The binder, a nanobody, covers a stretch of β-strands on the single-strand binding protein (helix-destabilizing protein) of Listeria. Aromatic and aliphatic side chains lie across this surface, bordered by loops bearing polar and charged groups.

Target sequence: MSFNLKNQTTLTGHISTDIYFKEVGDKKIPYAFFVIAVKQNYKTNGAYETDFIPIVAWRQQATFLQDNAMKGQLVTLQCSVTTKSMNVGQKRKTEIGLKLENFSLLEHKQAVIIRQTNKNMQVYPEDAFPPEDVMSQFDQAYGVEGMDQSGFPNGGFA

Starting nanobody: QVQLQESGGGLVQPGGSLRLSCAASGDTSNAALVGWYRQSPGKQRELVATITSGGDTDHVYSVKGRFTISRENAKNAWYLQMNSLKPEDTGVYYCHAILGPFSQSWGQGTQVTVSS

Folding the sequences together gives this model.
Amino acid sequence: MSFNLKNQTTLTGHISTDIYFKEVGDKKIPYAFFVIAVKQNYKTNGAYETDFIPIVAWRQQATFLQDNAMKGQLVTLQCSVTTKSMNVGQKRKTEIGLKLENFSLLEHKQAVIIRQTNKNMQVYPEDAFPPEDVMSQFDQAYGVEGMDQSGFPNGGFA
Amino acid sequence: QVQLQESGGGLVQPGGSLRLSCAASGDTSNAALVGWYRQSPGKQRELVATITSGGDTDHVYSVKGRFTISRENAKNAWYLQMNSLKPEDTGVYYCHAILGPFSQSWGQGTQVTVSS
Repeated sequence: MSFNLKNQTTLTGHISTDIYFKEVGDKKIPYAFFVIAVKQNYKTNGAYETDFIPIVAWRQQATFLQDNAMKGQLVTLQCSVTTKSMNVGQKRKTEIGLKLENFSLLEHKQAVIIRQTNKNMQVYPEDAFPPEDVMSQFDQAYGVEGMDQSGFPNGGFA
Repeated sequence: QVQLQESGGGLVQPGGSLRLSCAASGDTSNAALVGWYRQSPGKQRELVATITSGGDTDHVYSVKGRFTISRENAKNAWYLQMNSLKPEDTGVYYCHAILGPFSQSWGQGTQVTVSS
């Protein structure tokens, strides 16, 4: 485990939105954003409640998401908790967010595609795409922040 | 900050229909996820339905086949068509939007009462 033990969050769930990807600022820093759906372990009103949690990723993690992840996939995420403070009118408001530090895909894209396509498709498991998990942490550098996407701290290396 | 306002709630008899609307004060066409939640008396708020920016919908089991979420990006609005209403559908319905990593909004709620 390569991230700070004092600030870590692990989430397992399904990617519930498309991966929004953009290169931000003059330095074209990769940025990605998605929402993970995480079910609770107990029922409320006869049904399991789902938490929809926004996740932001930068640099190599953002690029790896764009290249390797898709909506519907079961994933495990290692995140850190971040904050953003902003002025809303005359009040200061602080929001909490989650920054992706590492992730593992717990199923191949082909399984998701087959599930979404329904019948009429012969299922062939993708033996060429094992879950990816830890490689990008060793190559990642947090030296420069570009301009913010809406809702992300500007210039911060949190 | 985007503000959300629900409308369309009211009193209806069992088996009846209502259409809820959520209007946003700003652009929500790129909101990653929008949806509806409800809170019945004495219970915690629960998810009802969601729809992504790409139009993919999901409904909880208790409302499948009866409720339909839809989204109209040009009007910054989304809707919940509620058919075959039952007394257990009674509650306050809230619209919700996830606009970005630090940007979520909730509406104030609209009362739906299903009673004879």

All structures and shifts in binding here come from computation, not measurement. Residues are numbered sequentially along each chain, not by an antibody scheme. Each trial changes the binder and is compared with the parent, the best design so far.

## Trial 1: CDR1 and CDR2

A32I and L33A alter residues that rest on target T17, and on target F33 and F52 respectively. D56N neutralizes the salt-bridge partner of target K71. Predicted affinity falls sharply. The variant has no reliable placement, so altered packing and lost charge both remain suspects.

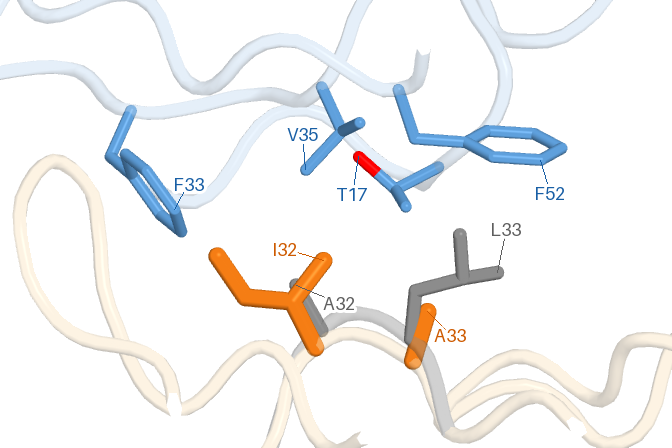
A32I and L33A are overlaid on the parent's pose near target T17, F33 and F52, with old side chains gray, new ones orange and target residues blue. In every panel, a dashed line is a polar contact in that particular model; some don't hold up in repeat predictions, and the text doesn't count them.

## Trial 2: All three loops

A32Y, L33D and D56G revisit those same contacts, while P101I replaces a proline lying against target F33. The predicted effect is negative. The new contacts are uncertain, but aspartate at binder position 33 plausibly suits an aromatic neighbor less well than leucine does.

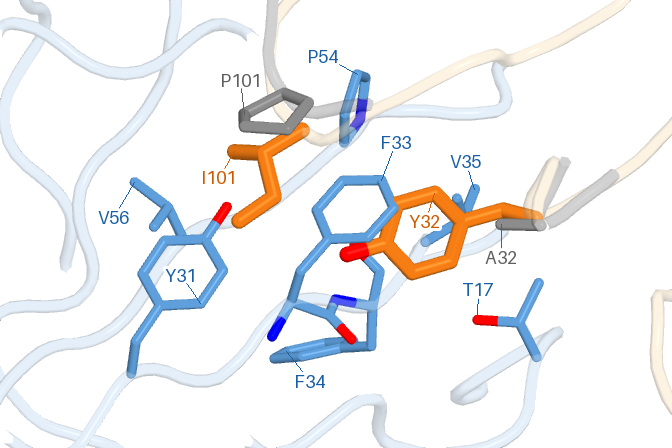
P101I and A32Y are overlaid on the parent's pose near target T17, F33 and P54.

## Trial 3: Positions 56 and 101

D56G removes the carboxylate facing target K71, and P101V the ring touching target F33. Together they are predicted to be very harmful, and no dependable pose emerges. With CDR1 untouched, at least one of these two original residues appears important.

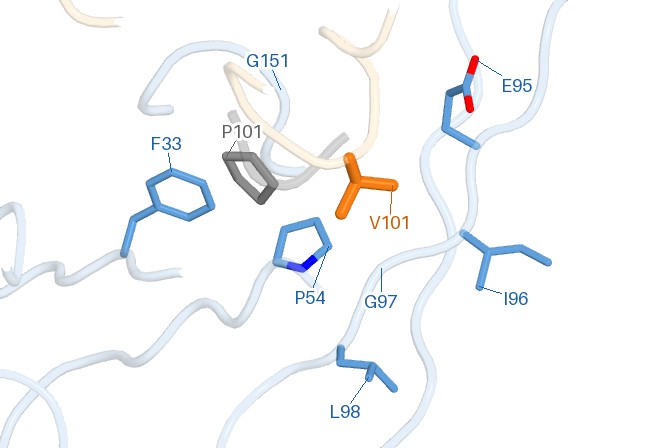
P101V is overlaid on the parent's pose near target F33 and P54.

## Trial 4: Positions 32 and 102

A32S adds a hydroxyl beside target T17 and F33. F102V shrinks a side chain that lies across target K84, E95, I96, G97 and F152. Predicted affinity falls steeply. The geometry is unresolved, though valine is probably too short to cover the same strands.

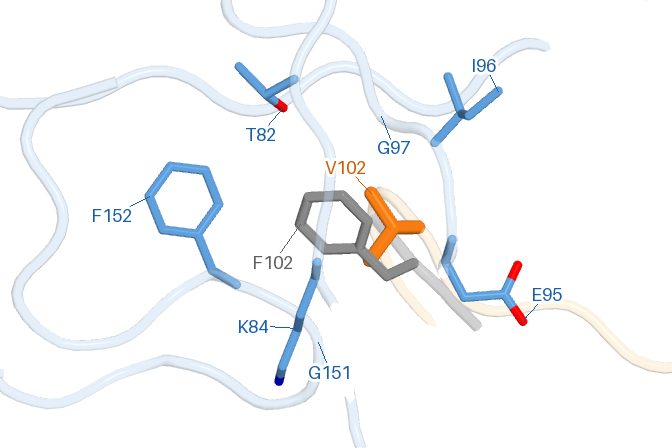
F102V is overlaid on the parent's pose near target K84, E95 and I96.

## Trial 5: Glycines and their neighbors

G54A enlarges a glycine grazing target D18, and G100S one grazing target F33 and P54. D56N and P101I again alter the partners of target K71 and F33. The set is predicted to be strongly deleterious, with no clear binding mode. Replacing glycine and proline may reshape the loops themselves.

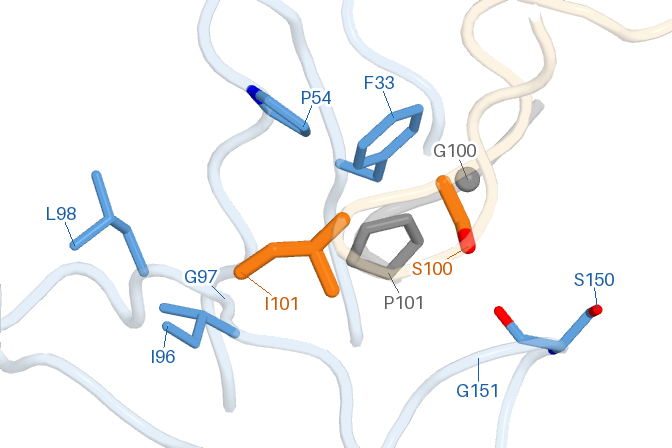
P101I and G100S are overlaid on the parent's pose near target F33 and P54.

## Trial 6: Hydrophobic swaps

L33M alters a contact with target T17 and F52, I98V trims one with target V35, F52 and P54, and F102M replaces the ring over target I96 and its neighbors. The predicted effect is strongly negative, and the pose is uncertain. All three stay nonpolar, suggesting that shape matters too.

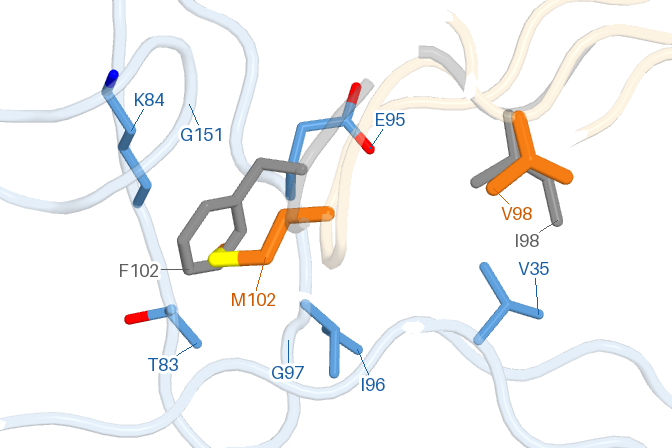
F102M and I98V are overlaid on the parent's pose near target V35, K84 and I96.

## Trial 7: CDR2 and position 102

T50M lengthens a residue touching target F52. T52R replaces one that only brushes target S16, T17 and K71, and G54S one skimming target D18. F102Y adds a hydroxyl to the ring over target I96. Predicted affinity rises, and this variant becomes the parent.

In a shifted pose, binder R52 hydrogen-bonds to target S16, including its backbone, and binder Y102 to target T82 while still covering the strands. Binder M50 stays on target F52, binder S54 grazes target K71, and binder A32 leaves target T17. The new hydrogen bonds probably help, but no change is isolated.

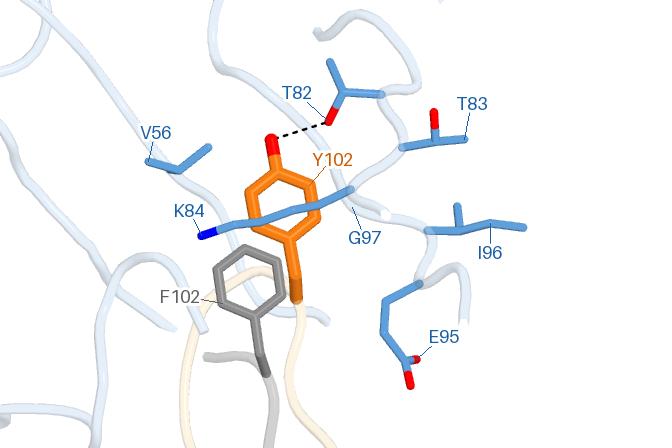
F102Y is shown with target T82, K84, E95, I96 and G97.

## Trial 8: Positions 52 and 54

R52F replaces the arginine bonded to target S16, and S54G removes a serine barely reaching target K71. Predicted affinity falls a long way. No pose is trustworthy, but a phenyl ring cannot supply arginine's hydrogen bonds, which may explain the loss.

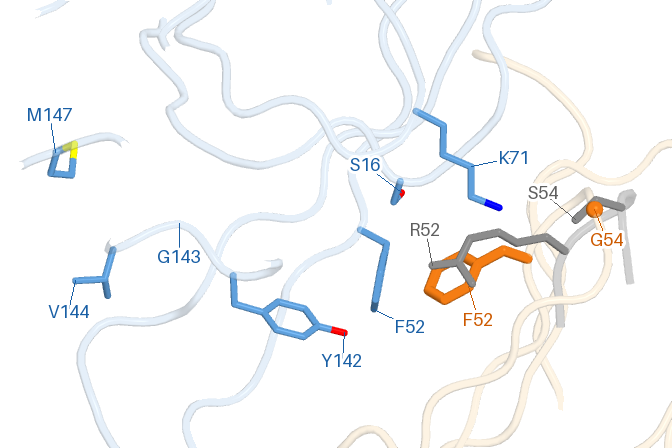
R52F and S54G are shown with target S16, F52 and K71.

## Trial 9: Positions 32, 52 and 102

A32I adds bulk against target F33, while R52T and Y102F revert the hydrogen-bond partners of target S16 and T82. This is predicted to be highly deleterious. The binder cannot be placed reliably, and either lost bonds or crowding could contribute.

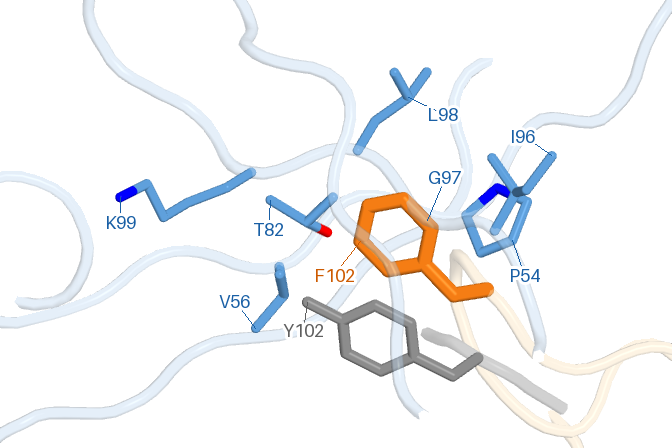
Y102F is overlaid on the parent's pose near target T82, I96 and G97.

## Trial 10: The margins

N30K and D58I alter residues lacking steady target contacts, and G100N replaces the glycine brushing target F33 and P54. Predicted affinity falls sharply, leaving no well-defined pose. The parent's contacts do not explain this result.

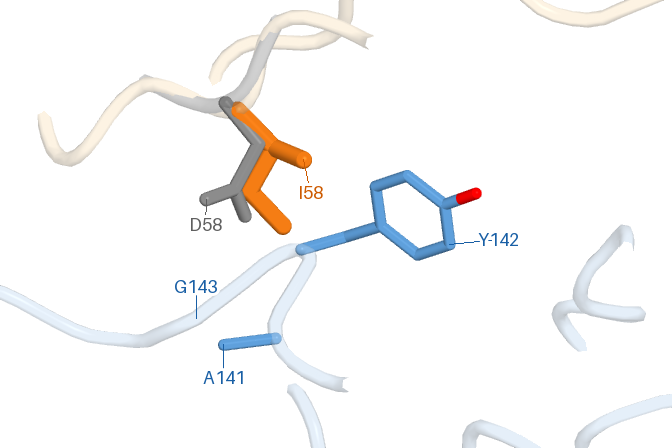
D58I is overlaid on the parent's pose near target A141, Y142 and G143.

## Trial 11: Mostly CDR3

I98M alters the contact with target V35, F52 and P54, and Y102V removes the ring bonded to target T82. S54P and G100V replace residues lightly touching target K71 and F33, respectively. The predicted effect is strongly negative, with placement unresolved. As in trial 4, valine at binder position 102 may leave the strands uncovered.

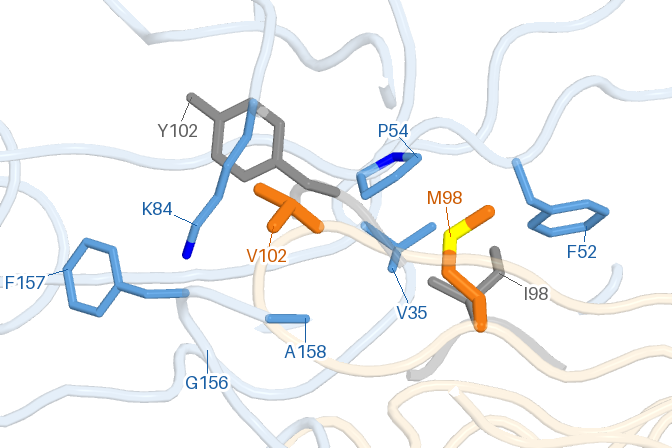
Y102V and I98M are overlaid on the parent's pose near target V35, F52 and K84.

## Trial 12: Positions 52, 53 and 102

R52T and Y102F again revert the partners of target S16 and T82, now with S53N at a position without steady contact. The combination is predicted to be harmful. The pose moves, and binder N53 hydrogen-bonds to the backbone of target D18. However, binder T52 only grazes target S16, and binder F102 touches target T82 without bonding. These losses seem to outweigh the new bond.

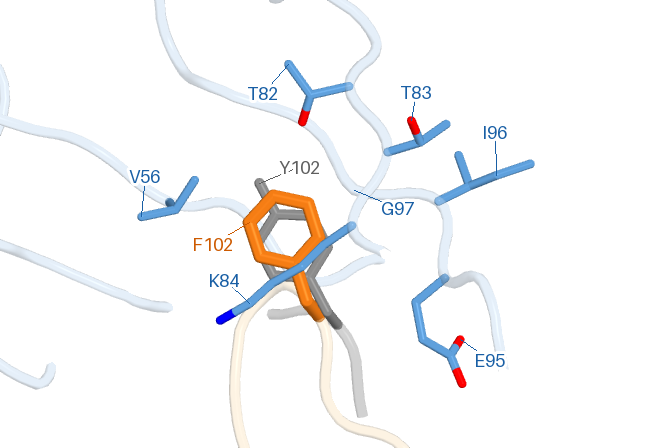
Y102F is shown with target T82, K84 and G97.

## Trial 13: Positions 53 and 54

S53N lengthens the serine with no steady contact, and S54G removes the one skimming target K71. The pair is predicted to be beneficial and is carried into the new parent.

The pose adjusts, with binder N53 resting against target D18 and bonding to its backbone, while binder G54 brushes the same residue. The longer amide probably adds a useful anchor. In hindsight, R52F and the two reversions are the likelier causes of the losses in trials 8 and 12.

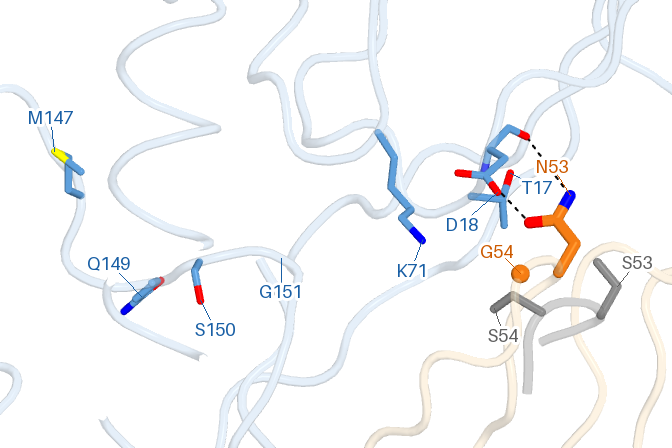
S53N and S54G are shown with target T17, D18 and K71.

## Trial 14: Positions 50, 58 and 101

M50L alters a contact with target F52 and F157, D58I a residue now also touching target F157, and P101Y the proline on target F33 and V56. Predicted affinity falls steeply. Without a reliable pose, crowding by tyrosine is only one possible cause.

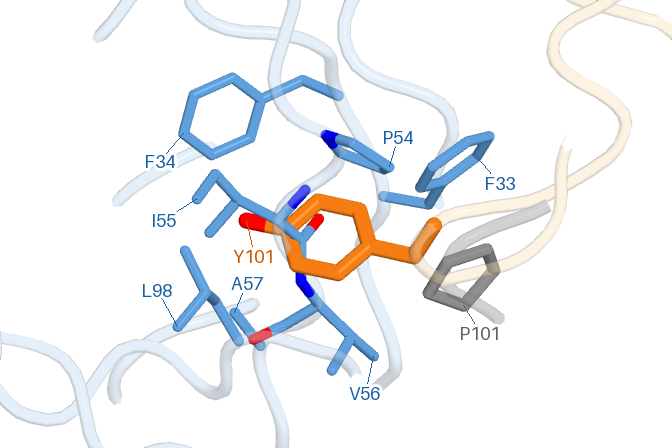
P101Y is overlaid on the parent's pose near target F33, P54 and V56.

## Trial 15: Positions 33, 52 and 58

L33V shortens the leucine on target V35 and F52, R52E reverses the charge facing target S16, and D58V replaces the aspartate against target F157. The set is predicted to be very harmful. Its contacts are unclear, but glutamate cannot donate hydrogen bonds as arginine does, a plausible cost.

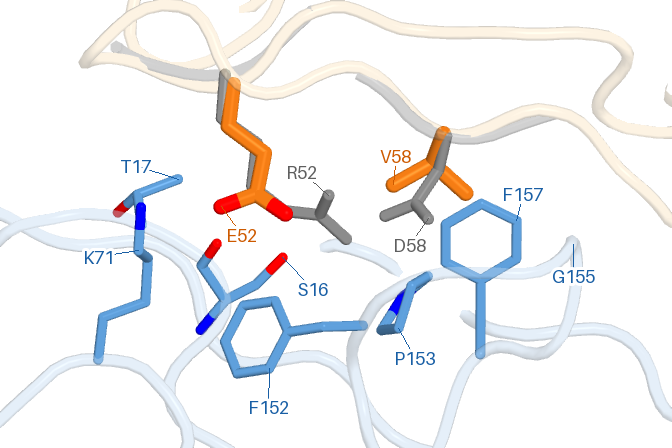
R52E and D58V are overlaid on the parent's pose near target S16, K71 and F157.

## Trial 16: Positions 98 and 101

I98R introduces charge where isoleucine meets target V35 and P54, and P101A removes the ring on target F33 and V56. The predicted effect is strongly negative, with no settled pose. Arginine is costly to bury and probably suits this nonpolar patch poorly, though losing proline may also matter.

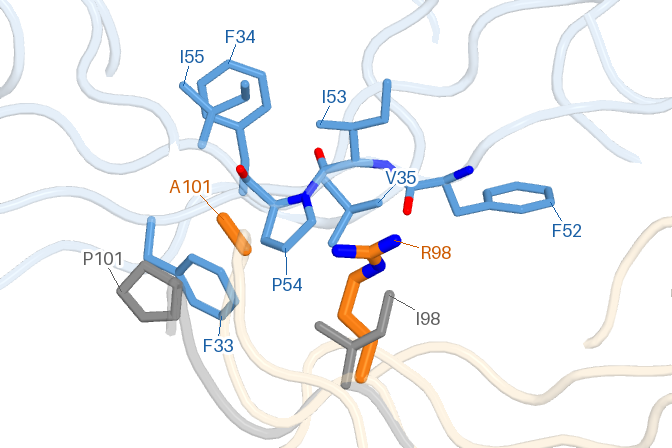
P101A and I98R are overlaid on the parent's pose near target F33, V35 and P54.

## Trial 17: Positions 30, 53 and 54

N30L makes a residue without steady contact hydrophobic. N53D charges the side chain bonded to the backbone of target D18, and G54S replaces the glycine grazing that residue. Predicted affinity rises, making this the parent.

In the repositioned complex, binder L30 lies on target Y20 and F33. Binder D53 trades its hydrogen bond for contact with target Y20, which binder A32 also reaches. Binder L47 and M50 gain target F129, while binder S54 makes only glancing contacts. Wider coverage of aromatic rings is a likely reason, though the credit cannot be divided.

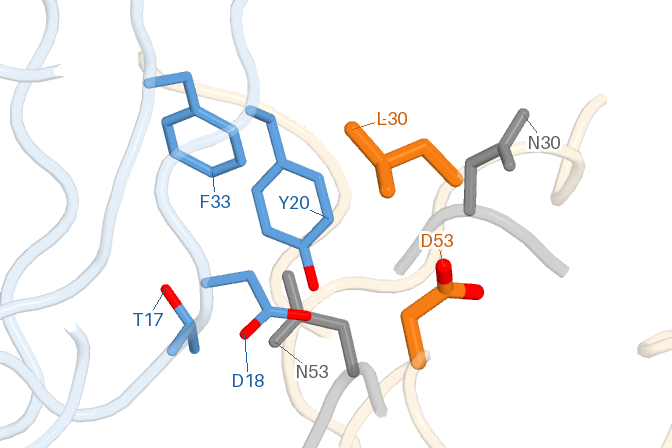
N53D and N30L are shown with target T17, D18, Y20 and F33.

## Trial 18: Positions 30, 50, 52 and 56

L30V shortens the contact with target Y20 and F33, and M50L reshapes that with target F52 and F129. R52Q replaces the arginine bonded to target S16, near the like charge of target K71, and D56P removes that lysine's salt-bridge partner. The set is predicted to be strongly deleterious, and the pose is indeterminate. Lost packing or polar contacts presumably outweigh any relief of repulsion.

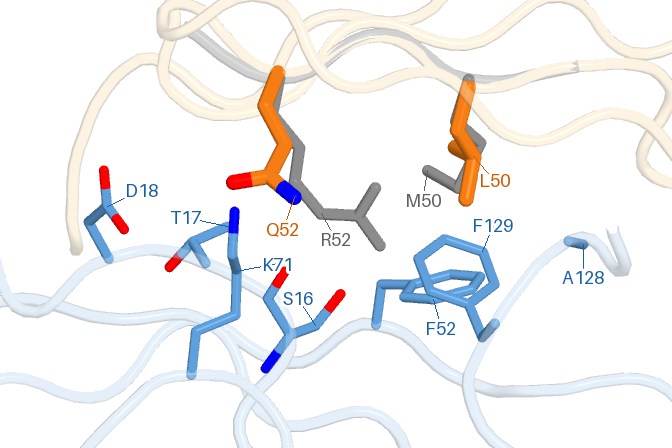
R52Q and M50L are overlaid on the parent's pose near target S16, F52, K71 and F129.

## What the target wants

The best design comes from trial 17, with predicted affinity far above the start. It carries N30L, T50M, T52R, S53D, G54S and F102Y.

Final nanobody: QVQLQESGGGLVQPGGSLRLSCAASGDTSLAALVGWYRQSPGKQRELVAMIRDSGDTDHVYSVKGRFTISRENAKNAWYLQMNSLKPEDTGVYYCHAILGPYSQSWGQGTQVTVSS

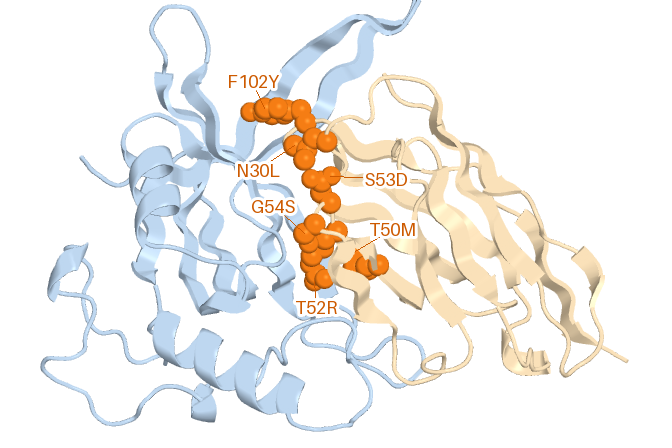
The final complex is shown with the target pale blue, the binder pale orange and side chains that differ from the start as orange spheres.

The predictions favor a closely fitted nonpolar center. Binder L33, M50 and I98 gather around target F52, while a small A32 and a rigid P101 on the binder meet target F33. Leucine at binder position 30 extends this cover to target Y20.

Around that center, they favor polar anchors: binder R52 bonding to target S16, an acidic binder D56 pairing with target K71, and binder Y102 spanning the strands while bonding to target T82. Binder positions 53 and 54 are more permissive, with asparagine or aspartate at the first and glycine or serine at the second appearing in improved designs.

The predictions disfavor sets that put bulk at binder position 32 or charge at 33 or 98, remove the ring at 102, or replace binder R52, D56, D58, G100 or P101. Because every trial combines changes, each of these single-position preferences remains an inference.